# Mutating a nanobody against an Enterococcus PTS EIIA protein

The target is a PTS EIIA type-2 domain-containing protein from Enterococcus.

Target sequence: MELISKELIDLNQSCSSKQEVFEQAAAIAFQHGRITDQEKVVEGLFQREAQTSTGMIDGFAIPHTQNEAVKVPSIIILRNAADIEWETMDDSNVRFVLAILIPKQAENNLHLKILSAISRKLMDERYRKFLLAAESRTEVVDLLEGIS

Starting nanobody, numbered sequentially along the chain: QVQLVESGGGSVQAGGSLRLSCAASGRTSGIEAMAWFRQAPGKERENVAVIDLRSNSTYYAESVKGRFTISRDNAKNTVYLQMNSLKPEDTAVYYCAAGMILSWDDEPVLMPFYWGQGTQVTVSS

Here is the predicted structure of the unmutated complex.
Amino acid sequence: MELISKELIDLNQSCSSKQEVFEQAAAIAFQHGRITDQEKVVEGLFQREAQTSTGMIDGFAIPHTQNEAVKVPSIIILRNAADIEWETMDDSNVRFVLAILIPKQAENNLHLKILSAISRKLMDERYRKFLLAAESRTEVVDLLEGIS
Amino acid sequence: QVQLVESGGGSVQAGGSLRLSCAASGRTSGIEAMAWFRQAPGKERENVAVIDLRSNSTYYAESVKGRFTISRDNAKNTVYLQMNSLKPEDTAVYYCAAGMILSWDDEPVLMPFYWGQGTQVTVSS
Repeated sequence: MELISKELIDLNQSCSSKQEVFEQAAAIAFQHGRITDQEKVVEGLFQREAQTSTGMIDGFAIPHTQNEAVKVPSIIILRNAADIEWETMDDSNVRFVLAILIPKQAENNLHLKILSAISRKLMDERYRKFLLAAESRTEVVDLLEGIS
Repeated sequence: QVQLVESGGGSVQAGGSLRLSCAASGRTSGIEAMAWFRQAPGKERENVAVIDLRSNSTYYAESVKGRFTISRDNAKNTVYLQMNSLKPEDTAVYYCAAGMILSWDDEPVLMPFYWGQGTQVTVSS
């Protein structure tokens, strides 16, 4: 199973809160056989978020959890129709979410490798603009090529 | 927007010391970490030290452990890099950076959204 795939991408979400974003990300992951327990994944995302906010700049957030309920490393991608209130580096509200789900028994430093690769892509303003403007899930997969 | 201004660079003999400063100004309330990077001629820019502004936890590259110390002024958004026992291989442009930290395991995953202009450090043998 691939880290990033079209089945894990929804570019037309209508979540109204961080809670709903986490619930939707877990529901998608569960529907596609990536996790065994939606509540544990949502709890893990909030536990990580409570340490420091994962809200970035320009409307992006990268919530993440290394979690016992995750079977397969997965990035769930949600683009929301409306702004979501989220503590961010630039006081922007969030529109684009990459939820990164990592098994607890993954190889050493897998979460660091994935987070590092995502961060390098998202540091490039051009990629952020392309992701926000993407018209298809295939386009999103292509933009994030090479992360796995 | 955040602006970062480095100071304290210069030339020094091997075995000497320098202290770099980085002052952050502008919208600084969302900054989680500040860091020092360096870039020697012909080499890639590399992280040297990171400080978490909320916990004061620090991280150092292996090549500088025991010689360099990152610290901050709690009353101001200023960080310092104390560089002792300098070697010719420490010669580089040193950059201050600021941003967010994604992971606190063995090694932080830093997203340095804001950068200073850099300050030259030259260590002669």

All structures and binding outcomes here are computed predictions, not measurements.

## 1. What does G99->Q/M100->F/P112->M do to CDR3?

Predicted affinity falls. In the parent, which for now is the starting nanobody, M100 lies against the target's T54, G55 and M56, while G99 and P112 only graze target M89 and M123. Replacing glycine and proline may disturb the loop's shape, but the mutant has no reliable pose to confirm this.

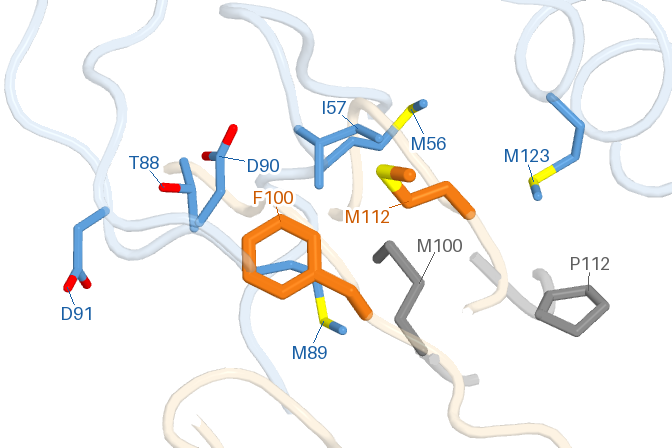
M100->F/P112->M overlaid on the parent's pose near target M56, M89 and M123, with old side chains gray, new ones orange and target residues blue. In every panel, a dashed line is a polar contact in that particular model; the text follows the consensus of the predictions, so the two can differ.

## 2. How does R27->S/I31->T/S103->N fare?

It is predicted to weaken binding. The parent's R27, in CDR1, forms a salt bridge with target D91 and hydrogen bonds to the backbone of T88 and M89. Serine has neither the charge nor the reach for that job. With nanobody positions 31 and 103 only lightly engaged, the lost arginine is a plausible cause, though the mutant's placement is uncertain.

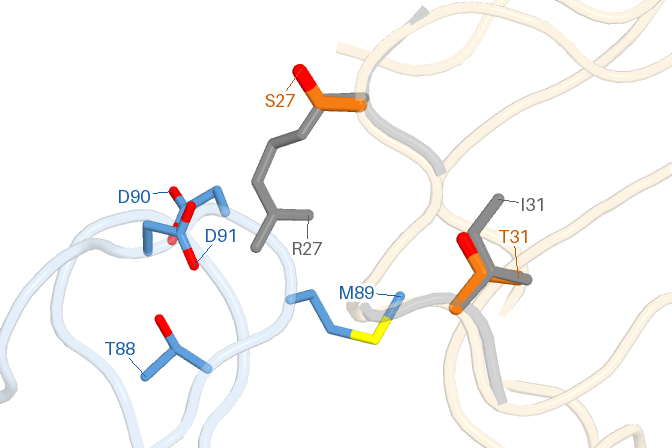
R27->S/I31->T on the parent's pose, beside target T88, M89 and D91.

## 3. What comes of I31->V/L102->R?

Predicted affinity falls sharply. CDR1's I31 merely brushes target M89, but CDR3's L102 rests on the target's hydrophobic I62 and L115. Burying a charge there, near target R48, would probably be costly, although no dependable pose emerges.

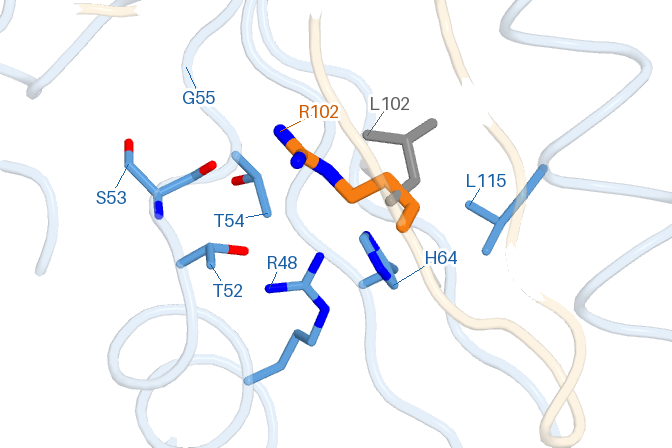
L102->R on the parent's pose, near target R48, H64 and L115.

## 4. How does the interface respond to R27->T/L102->V/F113->S?

The modelled interface deteriorates. T27 holds no lasting contact where arginine had a salt bridge, and V102 trades target I62 and L115 for H64 and I100. In CDR3, F113 covered target M56, I57, M89 and M123, whereas the small, polar serine keeps only I57.

The nanobody's M111 also loses target M123. Its Y114 gains a hydrogen bond to the M89 backbone and its W115 reaches M123, but these apparently do not compensate.

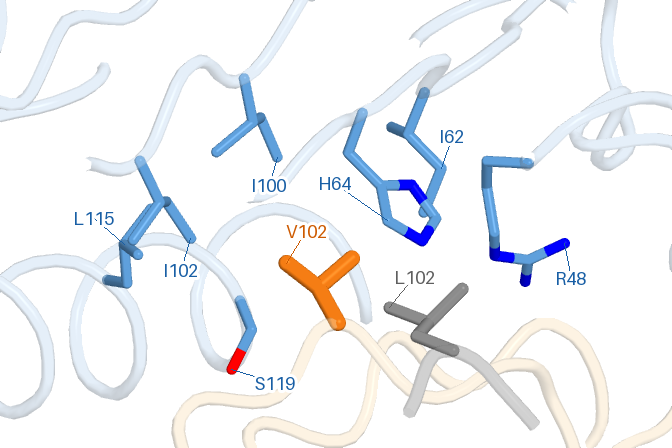
L102->V among target I62, H64, I100 and L115.

## 5. What happens with M100->A/L102->I?

Predicted affinity is much lower, and the mutant cannot be placed reliably. Alanine removes most of the side chain that lay along target residues 54 to 56. Isoleucine is as hydrophobic as leucine but branches closer to the backbone, so it may fit differently against target I62 and L115. Either mutation could be responsible.

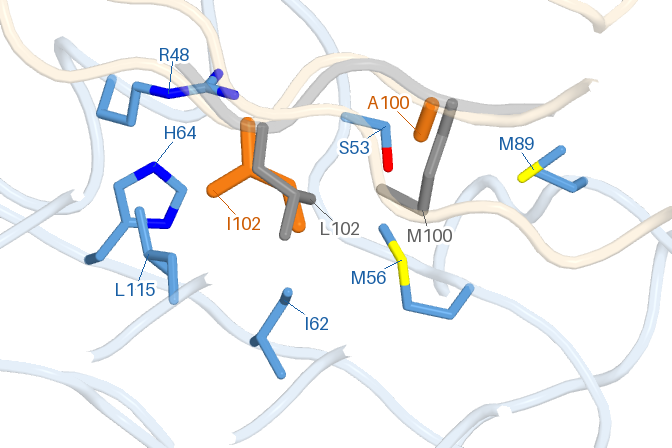
M100->A/L102->I near target M56, I62 and L115.

## 6. What is the effect of R54->Y/L102->Q/S103->Y?

This mutant is computed to be strongly unfavorable. The parent's R54, in CDR2, hardly meets target T52, and its S103 just skims target R48, H111 and L115. Glutamine brings a polar amide to leucine's hydrophobic spot, and tyrosine adds bulk next door. Both could hurt, but the pose is too uncertain to tell.

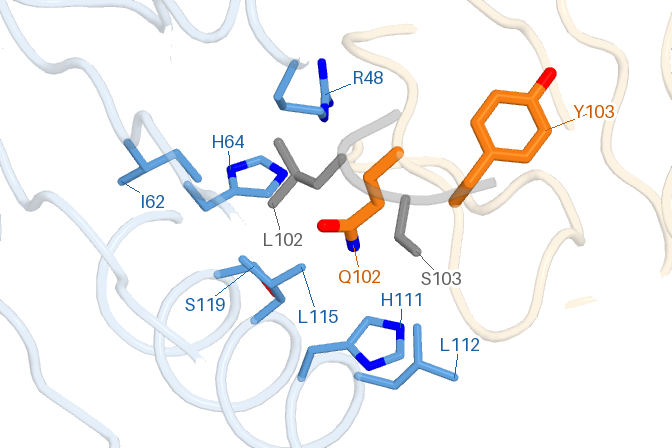
L102->Q/S103->Y on the parent's pose, near target I62, H111 and L115.

## 7. Where does R27->M/M100->F/S103->L lead?

Predicted affinity falls steeply, with no trustworthy pose. Methionine is long like arginine but cannot form a salt bridge with target D91. Nanobody position 100 swaps a flexible chain for a rigid ring, and 103 loses its hydroxyl. Making these positions greasier does not appear to suit the surface.

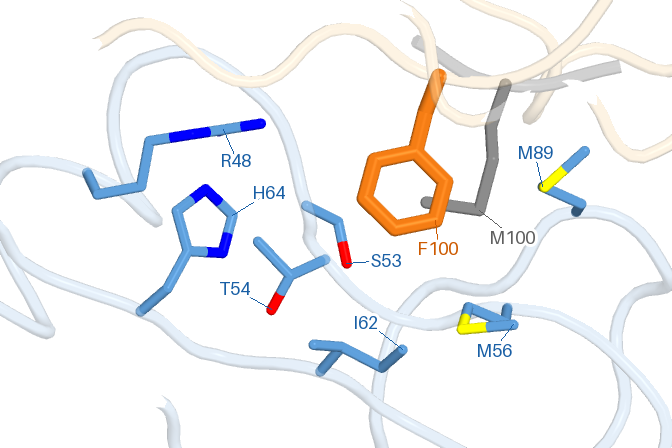
M100->F near target T54, M56 and M89.

## 8. What does R27->Q/R54->Y change?

Predicted affinity is lower. Glutamine can donate hydrogen bonds, but it has no charge to pair with target D91. Since the nanobody's R54 makes so little contact, position 27 is the likelier cause, an inference made without a reliable mutant pose. Serine, threonine, methionine and glutamine there have now all appeared in losing mutants.

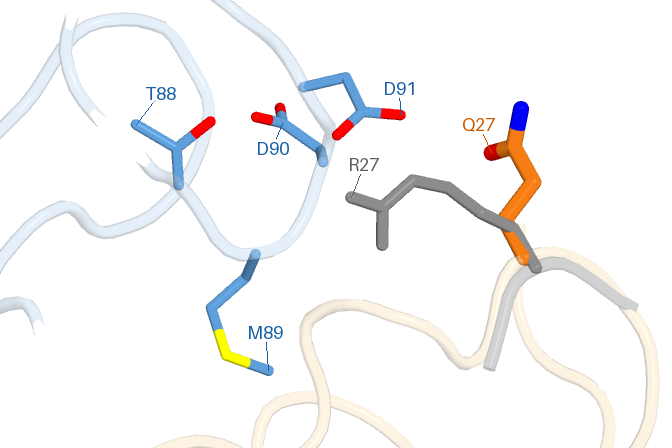
R27->Q on the parent's pose, beside target T88, M89 and D91.

## 9. How does L102->F/S103->N/F113->H compare with the parent?

The modelled interface deteriorates. F102 keeps target L115 but exchanges I62 for H64, and N103 only brushes target Q66. The more polar ring of H113 retains target M56, M89 and M123 while losing I57.

Elsewhere, the nanobody's D105 loses its hydrogen bond to target H111, and its M111 leaves M123. The cost may be spread across several of these losses.

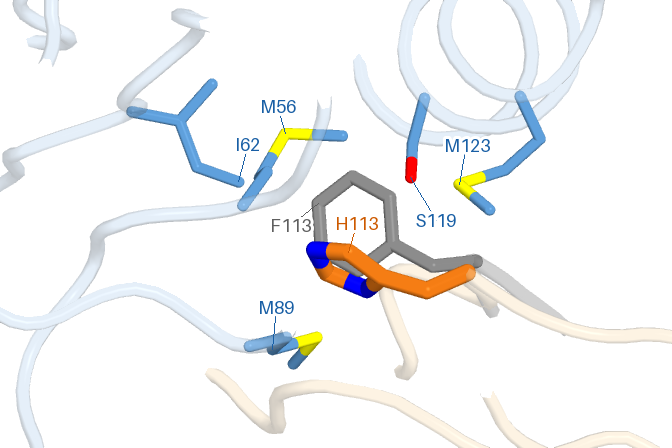
F113->H near target M56, M89 and M123, with the parent overlaid on the mutant's pose.

## 10. What follows from M100->F/L102->R/V109->I?

It is predicted to weaken binding greatly, and the pose is unresolved. CDR3's V109 sits against target L112, L115 and S116, and isoleucine would be a modest enlargement. That mutation is hard to judge here, because phenylalanine at 100 and arginine at 102 have both featured in earlier losses.

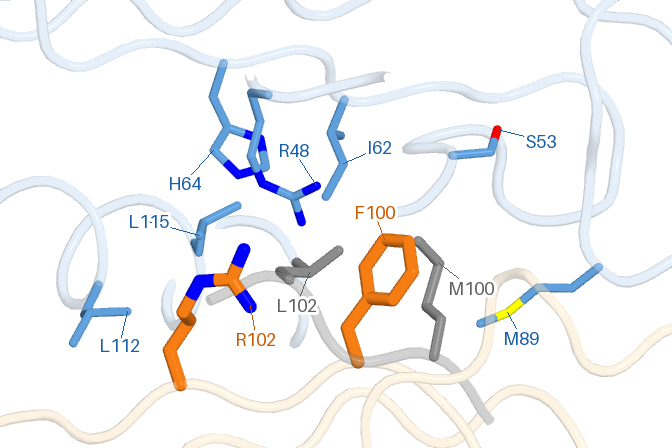
M100->F/L102->R near target I62, M89 and L115.

## 11. What does G99->R/D105->Y bring?

Predicted affinity drops a long way. Arginine puts a large, charged side chain where glycine just grazed target M89. Tyrosine replaces a CDR3 aspartate that touched and hydrogen bonded to target H111. Crowding at either site is possible, but the model offers no firm pose to check.

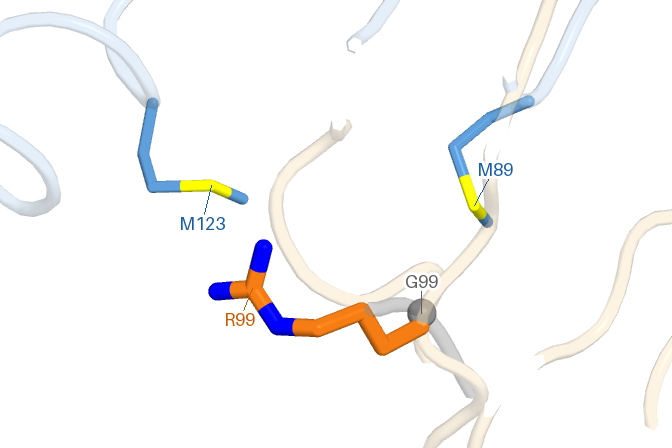
G99->R on the parent's pose, near target M89 and M123.

## 12. What happens with D105->G/F113->L?

Predicted affinity rises, and this mutant becomes the parent. L113 preserves the hydrophobic contact with target M56, I57 and M89 but lets go of M123. G105 gives up the hydrogen bond to target H111 and makes no persistent contact.

The contacts alone do not explain the gain. Glycine might let CDR3 relax, but neither mutation is tested alone.

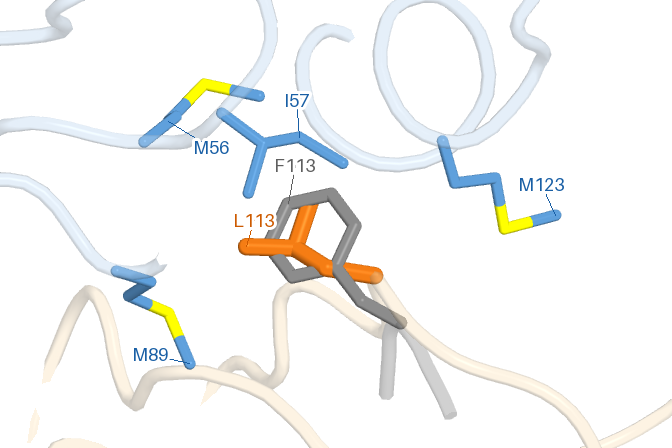
F113->L against target M56, I57, M89 and M123.

## 13. How does G30->K/S103->E/L113->F fare?

The modelled interface improves, making this the new parent. In CDR1, G30 only grazed target M89. Lysine lies against it, hydrogen bonds to the T88 backbone and forms a salt bridge with D91, a good match for this acidic loop. E103 moves from the fringe of target H111, L112 and L115 to lightly touch R48 and H64. The restored F113 covers the same target residues as leucine did.

The pose also shifts. The nanobody's W104 settles on target H64, T65 and Q66, while its E32 loses T52 and its M100 loses T54. The new lysine and tryptophan contacts plausibly outweigh those losses.

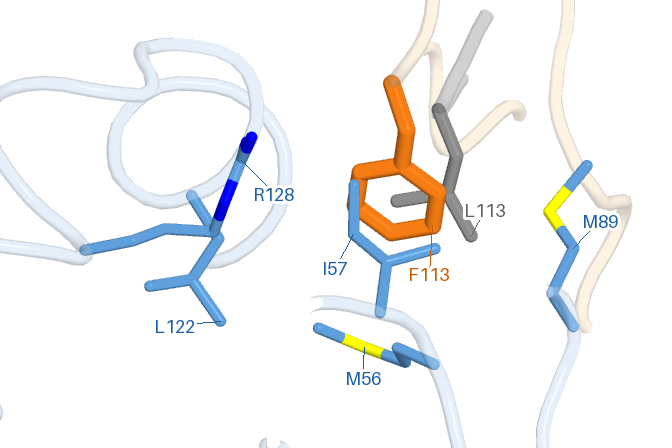
L113->F beside target M56, I57 and M89.

## 14. What is the result of I31->A/L102->Y/F113->I?

The combination is computed to be highly unfavorable and yields no dependable pose. Alanine trims a marginal contact with target M89. Tyrosine brings a large ring and a hydroxyl where leucine touched target I62. Isoleucine stays hydrophobic, but its shape may suit target M56, I57 and M89 less well than phenylalanine's. The three effects cannot be separated.

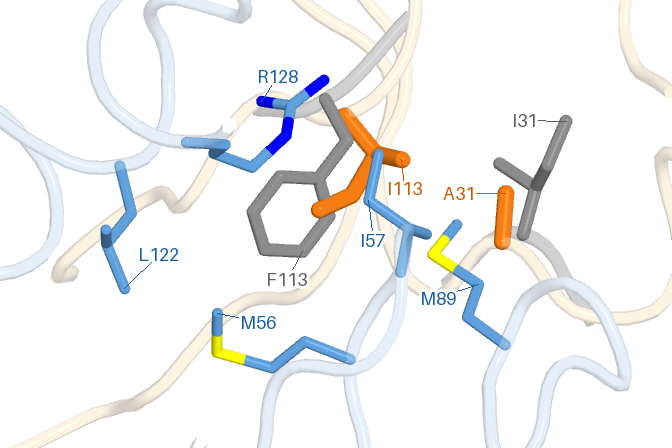
I31->A/F113->I on the parent's pose, near target M56, I57 and M89.

## 15. What does L53->T/G105->N/E107->D do?

It is predicted to strengthen binding, and all three mutations are kept. Where glycine made no stable contact, N105 hydrogen bonds to target Q66 and rests against H111. D107, shorter than the glutamate it replaces, keeps target L112 and adds a hydrogen bond to H111. The nanobody's Y114 also gains target I57.

CDR2 position 53 has no regular contact before or after, so the short polar side chains in CDR3 are the likelier source of the gain.

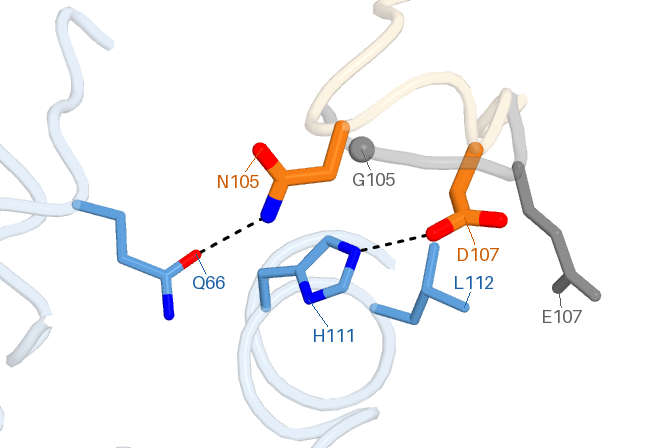
G105->N/E107->D beside target Q66, H111 and L112.

## What does this target want from a binder?

The best design is the last mutant, which carries G30->K/L53->T/S103->E/D105->N/E107->D relative to the start. Its predicted affinity is much higher, and its interface is modelled with confidence.

Final sequence: QVQLVESGGGSVQAGGSLRLSCAASGRTSKIEAMAWFRQAPGKERENVAVIDTRSNSTYYAESVKGRFTISRDNAKNTVYLQMNSLKPEDTAVYYCAAGMILEWNDDPVLMPFYWGQGTQVTVSS

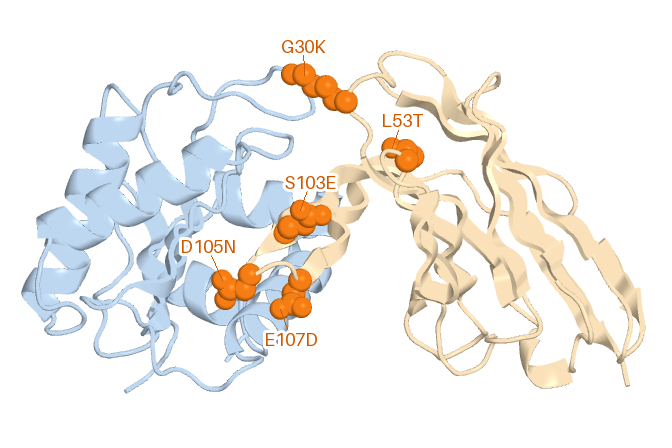
The final complex, with the target pale blue, the nanobody pale orange and side chains that differ from the start as orange spheres.

The predictions favor positive charge in CDR1, where R27 and K30 both pair with target D91. In CDR3 they favor hydrophobic side chains of the right shape: M100 on target M56, L102 on I62, V109 on L115, and phenylalanine or leucine at 113 on M56, I57 and M89. The nanobody's Y114 and W115 extend that cover across target I57, M89 and M123.

The nanobody's W104, never mutated, spreads over target H64, T65, Q66, I100, I102, H111 and L115. Nearby, short polar residues are favored, with N105 and D107 hydrogen bonding to target Q66 and H111.

The predictions argue against removing the nanobody's charge at 27, enlarging G99, replacing M100, or putting a polar residue at 113. Every mutant that replaces L102 also loses, even with another hydrophobic residue. Because the mutations always come in groups, these are patterns rather than isolated effects.